Mutations in a nanobody modelled against a DUF7041 domain-containing protein

The starting design was a 121-residue nanobody (VHH), modelled with its three CDR loops and part of its framework against a largely helical surface of a DUF7041 domain-containing protein from Entelegynae. All structures and outcomes were computed, and none has experimental support. Residues are numbered sequentially along each chain, not by an antibody scheme.

Target sequence: MEEVSEVKIPAFTPSDPSMWFTMLESTFEIAVPKPITTFRTKYNHCFVSLPSETAMSVRDIIISPEKTDPYAQLKSEIISRCGENKTQELLVGEQHLDR

Starting nanobody sequence: QVQLVESGGGLVQAGGSLRLSCAASGYTSSTLIYGWFRQAPGKEREGVAAMILHLDLPLYADSVKGRFTISRDKGKNTVYLQMDSLKPEDTATYYCAALTSIGGLKGYDQWGQGTQVTVSS

Co-folded model of the target and the binder:
């Protein structure tokens, strides 16, 4: 019987997915009654928090996740693909505000 | 754990259609994603479609987008793959899979035994 920890996951933040994963993983570390450490539990909590647009942007790895560490793959690809959008938004903001 | 049984495979001419069914039983409430995979002889198993249950969101590999439709009947715990405009390269054993909340470190942790689809020219 697997123990179940209760967590309150912050809403996904497309503008800063790396920070969201930091908050998510911190939530796992302080979960009650014990920290969440299994890859499956991390994957589940991450996955159920994704909005449809984000899930569609990483559809290839949702359909065919790697065998060894699907959480790490999902995290890396979300940060990369949403980070591209964040970088583009920041560049537009720099042009508007700084230049 | 959830148990999965595929049906509906068979022989069909190119351009034809087939509908695969995947009956899920057991601990079905643990399922987060149902997926369809296929494997042709001498090739690696590849994902073709997935249904993200909490979003009711279908996802498709580029090779089948527009030709295949994944759907489900929540009341019967059954997932379908409607395959239209079939091509000889779609010939494969098709597997239903589930990614569950209680699985181990791997992605899809529950698998059916597969159903053969053969598309003749």
């Amino acid at each position: 019987m697997e123990e179940v920890s209760e967590v309150k996951i912050p809403a996904f933040t497309p503008s800063d997915p790396s920070m969201w994963f930091t908050m998510l993983e911190s939530t796992f570390e302080i979960a009650v009654p014990k920290p969440i450490t299994t890859f499956r539990t991390k994957y589940n909590h991450c996955f159920v928090s994704l909005p449809s647009e984000t899930a569609m942007s990483v559809r290839d790895i949702i359909i065919s996740p790697e065998k060894t560490d699907p959480y790490a793959q999902l995290k890396s690809e979300i940060i990369s693909r949403c980070g591209e959008n964040k970088t583009q938004e920041l560049l537009v903001g720099e042009q508007h505000l700084d230049r | 754990q959830v148990q999965l049984v595929e049906s509906g495979g068979g022989l069909v001419q190119a351009g034809g259609s087939l509908r695969l069914s995947c009956a899920a039983s057991g601990y079905t409430s643990s399922t987060l994603i149902y997926g369809w995979f296929r494997q042709a002889p001498g090739k690696e198993r590849e994902g073709v479609a997935a249904m993200i249950l909490h979003l009711d969101l279908p996802l498709y590999a580029d090779s089948v987008k527009g030709r295949f439709t994944i759907s489900r009947d929540k009341g019967k715990n059954t997932v379908y793959l409607q395959m239209d405009s079939l091509k000889p390269e779609d010939t494969a054993t098709y597997y239903c899979a589930a990614l569950t909340s209680i699985g181990g470190l791997k992605g899809y942790d529950q698998w059916g035994q597969g159903t053969q689809v053969t598309v003749s020219s």

The binder's CDR2 laid I52, H54, L55, L57 and L59 across the target's F47, V48, S52, M56, R59, I62 and I63, and I33 of CDR1 also met target F47. CDR3 gathered around the target's R40 and N44, hydrogen bonding to them through its backbone. Salt bridges joined binder D109 to target R40 and binder D62 to target R59. Each trial mutated the binder, beginning from the best design so far.

In trial 1, L99→V was predicted to impair binding. This CDR3 leucine had rested against the target's R40 and Y43, and the variant could not be placed reliably on the target. Valine is shorter and branches next to the backbone, so it may have lacked the reach to cover that helix.

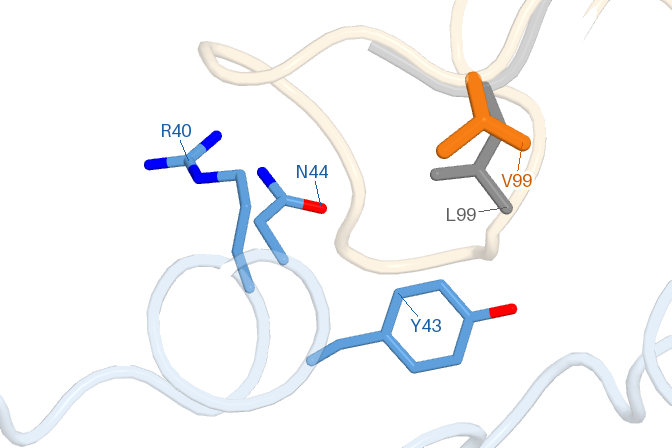
L99→V beside target R40, Y43 and N44, with the old side chain gray, the new one orange and target residues blue. Each close-up shows one of several predicted models, with close polar atoms joined by dashes; the text goes by what most predictions agree on, which may be fewer bonds.

Trial 2, L57→M, probably cost affinity according to the model. The CDR2 leucine had lain against target S52 and M56, whereas methionine gave no dependable binding geometry. Both are hydrophobic, so the compact, branched shape of leucine may have mattered.

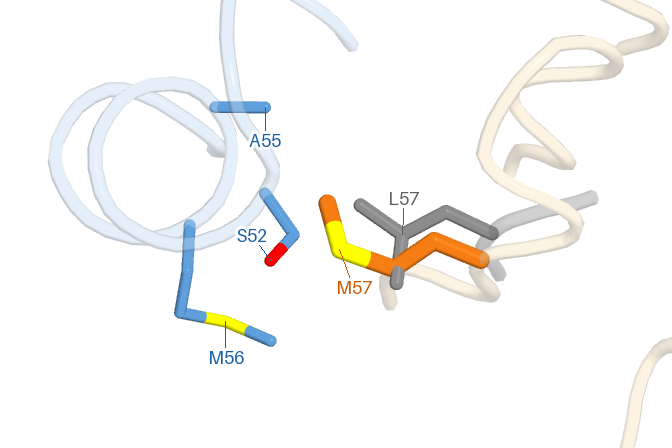
L57→M beside target S52, A55 and M56.

Predicted affinity after L59→Y, in trial 3, was reduced. This CDR2 leucine had nestled among the target's M56, R59, I62 and I63. With tyrosine the placement of the binder became uncertain, perhaps because a rigid ring was too bulky for the site.

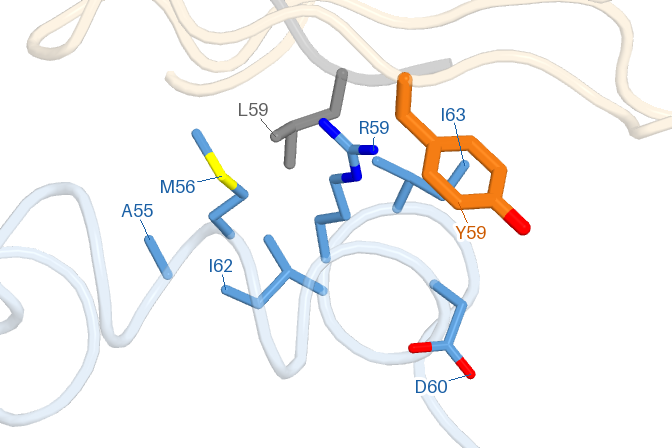
L59→Y among target residues including M56, R59, I62 and I63.

With G104→W, in trial 4, the binder was expected to bind less readily. The backbone of this CDR3 glycine had hydrogen bonded to target R40, and the variant found no convincing position. Tryptophan may have crowded the loop or restricted a bend that glycine allowed.

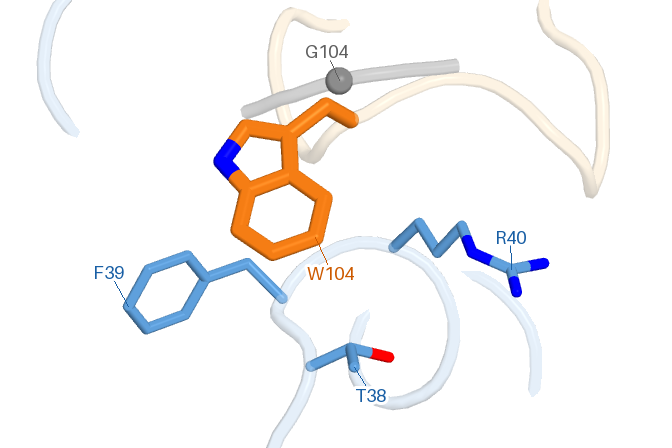
G104→W beside target T38, F39 and R40.

In trial 5, the T100→S variant's computed affinity probably stayed level with the best design so far. Both side chains only grazed target R40 and N44. Elsewhere, binder Y108 gained a hydrogen bond to the backbone of target I63, while binder D109 lost its salt bridge. The mutation was not kept.

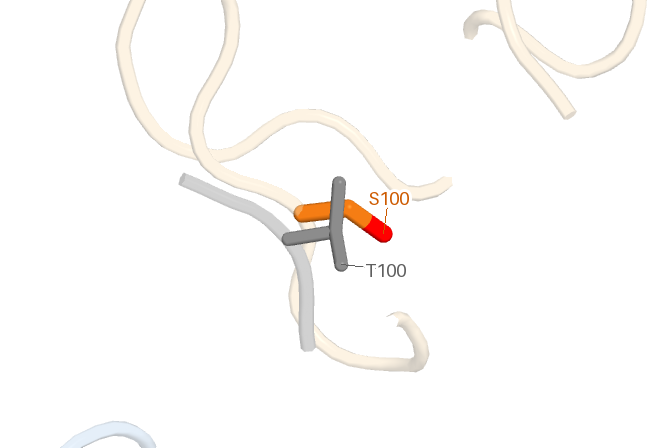
T100→S, with no target residue near enough to be drawn.

In trial 6, I33→M + L59→T + L105→K was predicted to be detrimental. The original side chains had made nonpolar contacts with the target: I33 with F47, L59 with the patch around I62, and L105 with F39. No reliable complex emerged. Putting polar groups at hydrophobic contacts was a plausible cause, but no single mutation could be blamed.

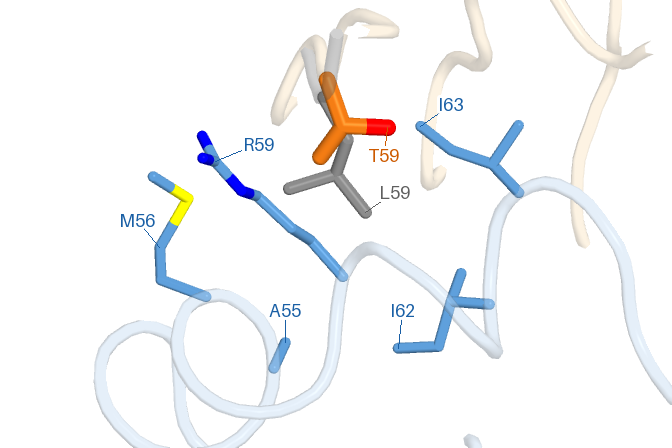
L59→T among target A55, M56, R59, I62 and I63.

Introduced in trial 7, G107→P improved predicted binding. Proline preserved this CDR3 position's backbone hydrogen bond to target R40, and its ring added contact with the target's P65 and P70. It may also have stiffened the loop in a suitable shape. The mutation was carried forward.

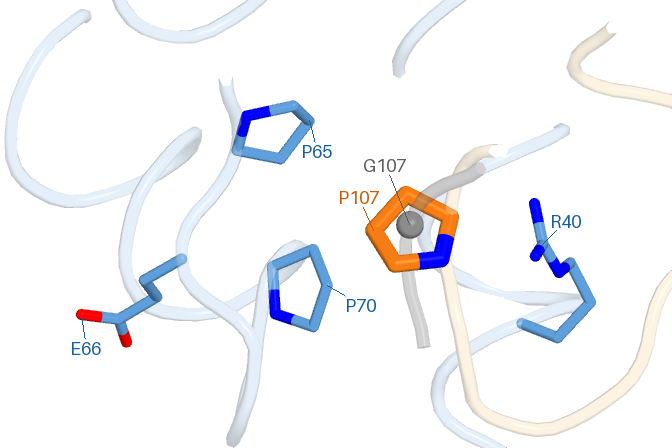
G107→P beside target R40, P65, E66 and P70.

Trial 8, I33→A, probably brought a gain in modelled affinity. Alanine still touched target F47, and its neighbors adjusted. Binder H54 left F47 and gained a hydrogen bond to the backbone of target L50, binder L55 reached target P51, and binder L99 reached F47. The smaller side chain may have let the loops settle differently around that ring. It was retained alongside P107.

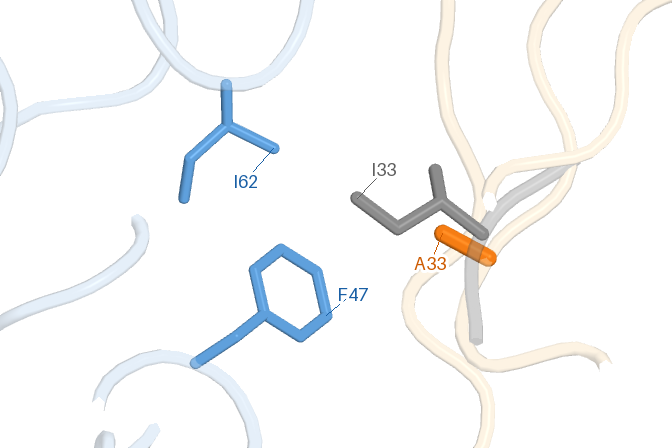
I33→A beside target F47 and I62.

Computed affinity after L99→M + K106→E + D109→N, in trial 9, was improved. Methionine kept leucine's contacts with target Y43 and F47. Glutamate kept the backbone hydrogen bond to target R40 and came against target K67, where a negative charge should be more welcome than a positive one. D109 had by then only brushed R40, as did asparagine. Binder H54 regained target F47 and binder P107 reached target F39, although binder G104 lost its bond to R40. All three mutations were carried forward, with their separate contributions unresolved.

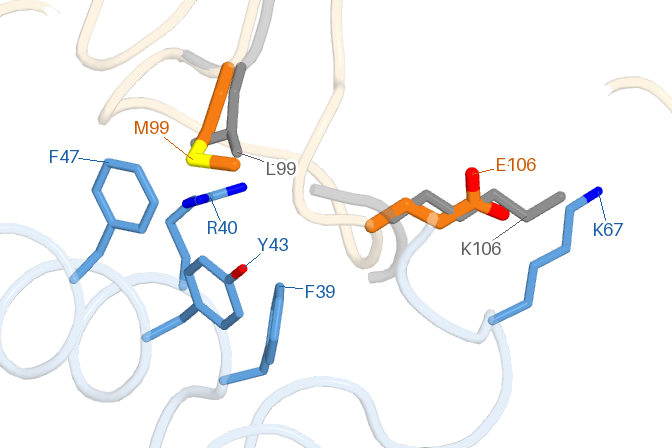
L99→M + K106→E beside target F39, R40, Y43, F47 and K67.

With I102→L, in trial 10, the binder was expected to bind much as before. Either isomer made only marginal contact with target R40 from CDR3, and binder H54 lost contact with target F47 at no evident cost. Isoleucine was kept.

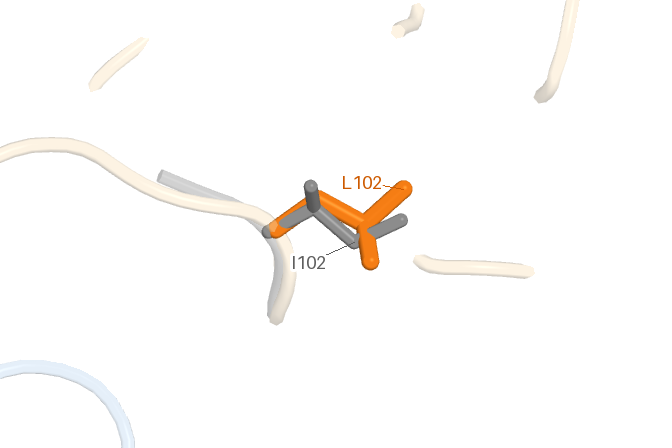
I102→L, with no target residue close enough to be shown.

In trial 11, the G104→Q variant's predicted affinity probably fell below the best design so far. Glycine had skimmed target F39 and R40. Glutamine skimmed only R40, and binder P107 lost its contact with F39. Together with the tryptophan result, this suggested that the loop poorly accommodated a sizeable side chain here.

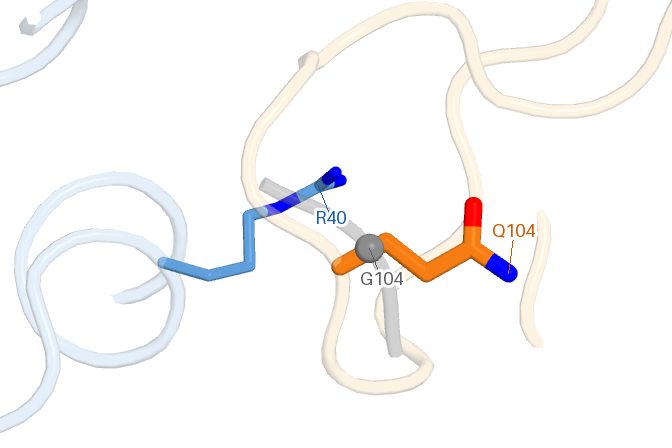
G104→Q beside target R40.

In trial 12, L55→N + G103→N + E106→V was strongly detrimental to predicted binding. Binder N55 traded nonpolar contact with target P51 and S52 for a hydrogen bond to S52. N103 lost the backbone bond to target R40, while V106 kept its own but no longer met target K67. Binder H54 also parted from target F47 and L50, and binder P107 from target F39. With both CDR2 and CDR3 disturbed, the loss could not be assigned to one mutation.

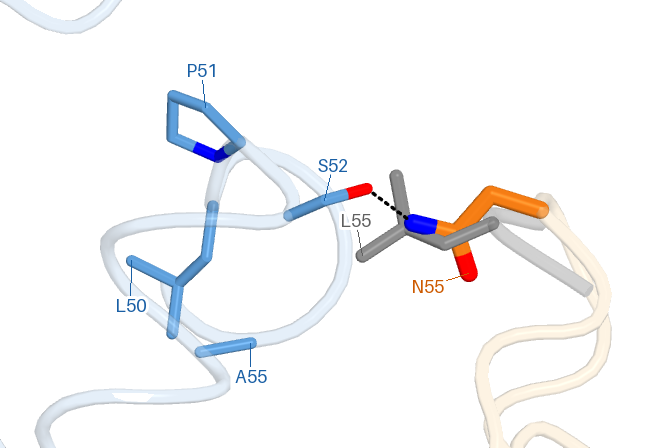
L55→N beside target L50, P51, S52 and A55.

Introduced in trial 13, L32→W impaired modelled binding. This CDR1 leucine had leaned on target N44, F47 and V48. Tryptophan still met F47 and V48 and hydrogen bonded to N44, but binder H54 lost its bond to the backbone of target L50. The large ring may have nudged CDR2 out of position.

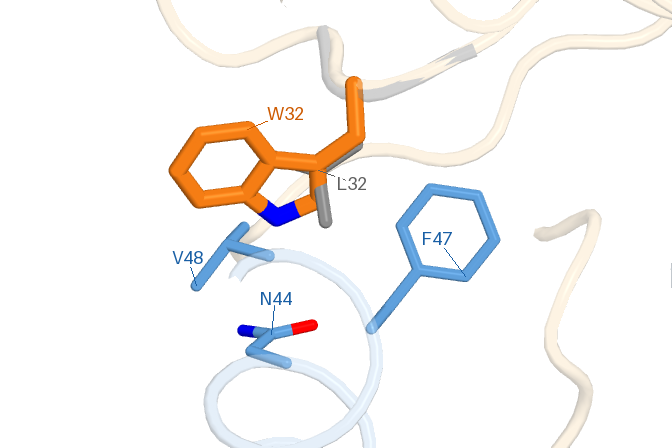
L32→W beside target N44, F47 and V48.

Trial 14, L53→S, probably made no real difference to computed affinity. Although it lay in CDR2, neither side chain touched the target consistently. Binder H54 again slipped off target F47 without apparent penalty. The mutation was not adopted.

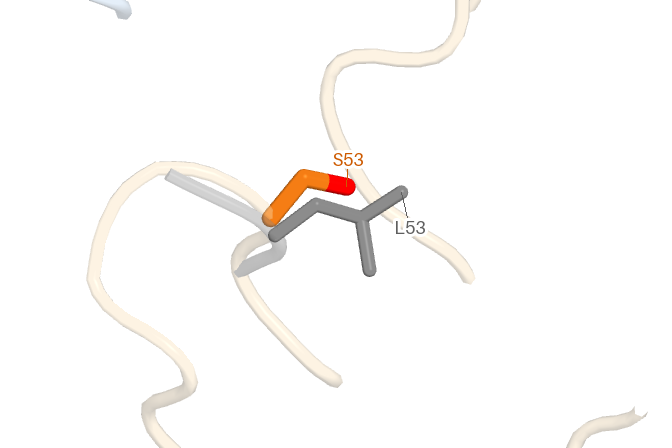
L53→S, with no target residue within drawing range.

Predicted affinity after I52→T + L59→M + G104→K, in trial 15, was greatly reduced. Binder T52 kept target F47 but lost I62, and binder M59 kept target R59, I62 and I63 but lost M56. Lysine brought a positive charge near target R40, which it scarcely contacted. The binder's D62 salt bridge and the contact of P107 with target F39 disappeared, while binder A50 met target I63. Thinner hydrophobic coverage and a side chain at position 104 may both have contributed.

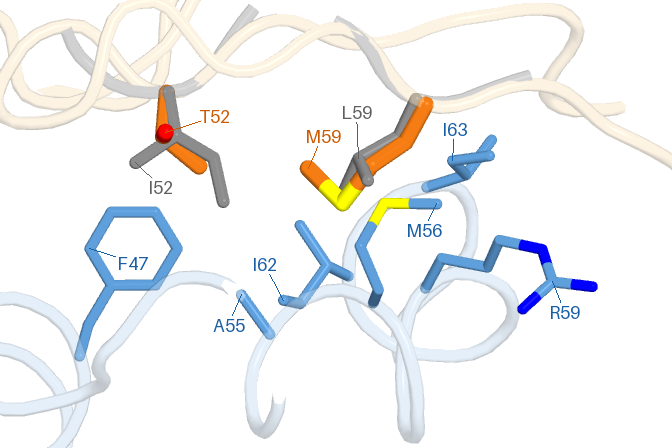
I52→T + L59→M among target residues including F47, M56, R59, I62 and I63.

With A33→L, in trial 16, the binder was expected to bind about as readily as before. Leucine reached target I62 as well as F47, and binder Y108 gained contact and a hydrogen bond with target I63. Binder H54 and T100 lost their bonds to target L50 and R40, respectively, and binder L55 left target P51. These changes may have cancelled out, so small size was not the only workable option at position 33. Alanine was kept.

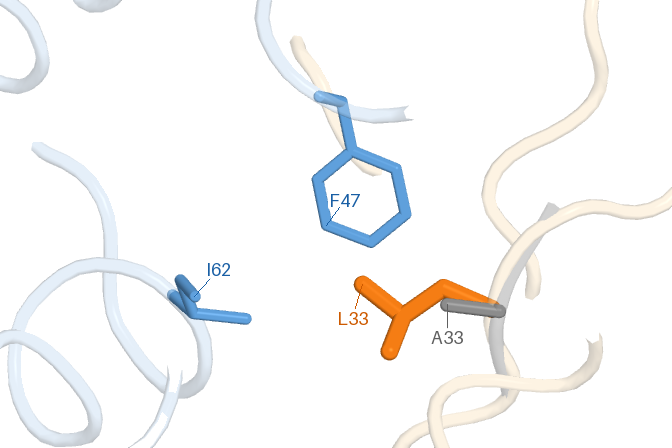
A33→L beside target F47 and I62.

In trial 17, the L32→D + L59→F + Y108→A variant's predicted affinity probably sank far below the best design so far. No trustworthy placement was obtained. The mutations put a charge beside target F47 and V48, introduced a ring into the patch around target I62, and removed the tyrosine that had rested on target P65 and bonded to the I62 backbone. Any of these could have been costly.

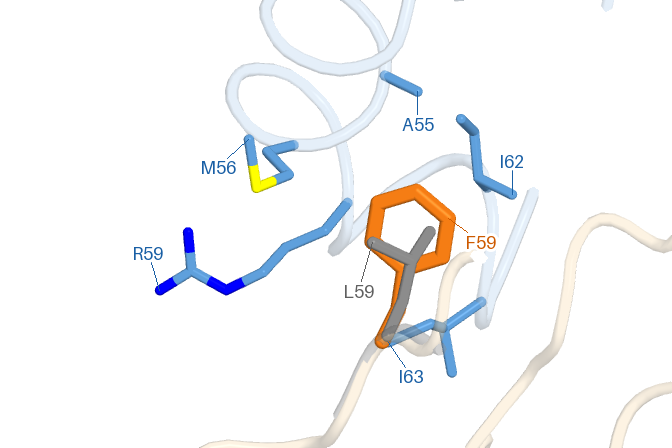
L59→F laid onto the earlier design's pose, among target M56, R59, I62 and I63.

In trial 18, L59→V was predicted to be neutral. Valine kept contact with target R59 and I63 while giving up M56 and I62. The site thus appeared to tolerate a smaller branched hydrophobe better than the tyrosine tried earlier. Leucine was retained.

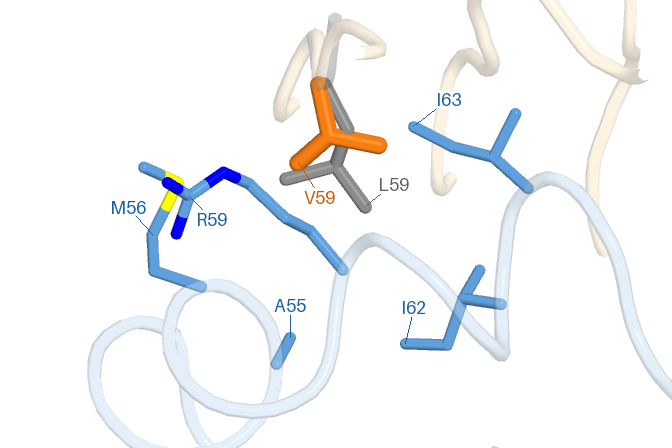
L59→V among target A55, M56, R59, I62 and I63.

The best design overall came from trial 9 and carried I33→A + L99→M + K106→E + G107→P + D109→N. Its interface was modelled with confidence, and its predicted binding was far better than that of the starting design.

Final nanobody sequence: QVQLVESGGGLVQAGGSLRLSCAASGYTSSTLAYGWFRQAPGKEREGVAAMILHLDLPLYADSVKGRFTISRDKGKNTVYLQMDSLKPEDTATYYCAAMTSIGGLEPYNQWGQGTQVTVSS

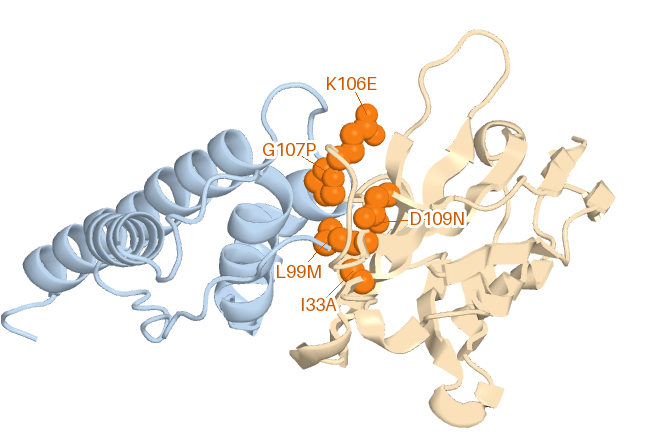
The whole final complex, with the target pale blue, the binder pale orange and side chains that differ from the start as orange spheres.

For this target, the predictions favored aliphatic coverage of the surface from Y43 to I63. In the binder, that meant leucine at 32, 55 and 57, isoleucine at 52, leucine or valine at 59, alanine or leucine at 33, and leucine or methionine at 99. Around these, binder H54 bonded to the backbone of target V48 and L50, binder Y108 to that of target I62, and binder D62 paired with target R59, although none was mutated alone.

At target R40, the predictions favored a CDR3 that offered backbone hydrogen bonds, with glycine at 104 and proline at 107 against the target's F39, Y43, P65 and P70. Glycine at 103 and glutamate at 106, near target K67, belonged to this arrangement but were changed only in combinations. Binder positions 53, 100 and 102 tolerated the substitutions tried. The models argued against large rings at 32 and 59, methionine at 57, valine at 99 and sizeable side chains at 104, and more tentatively against polar replacements for the hydrophobic contacts.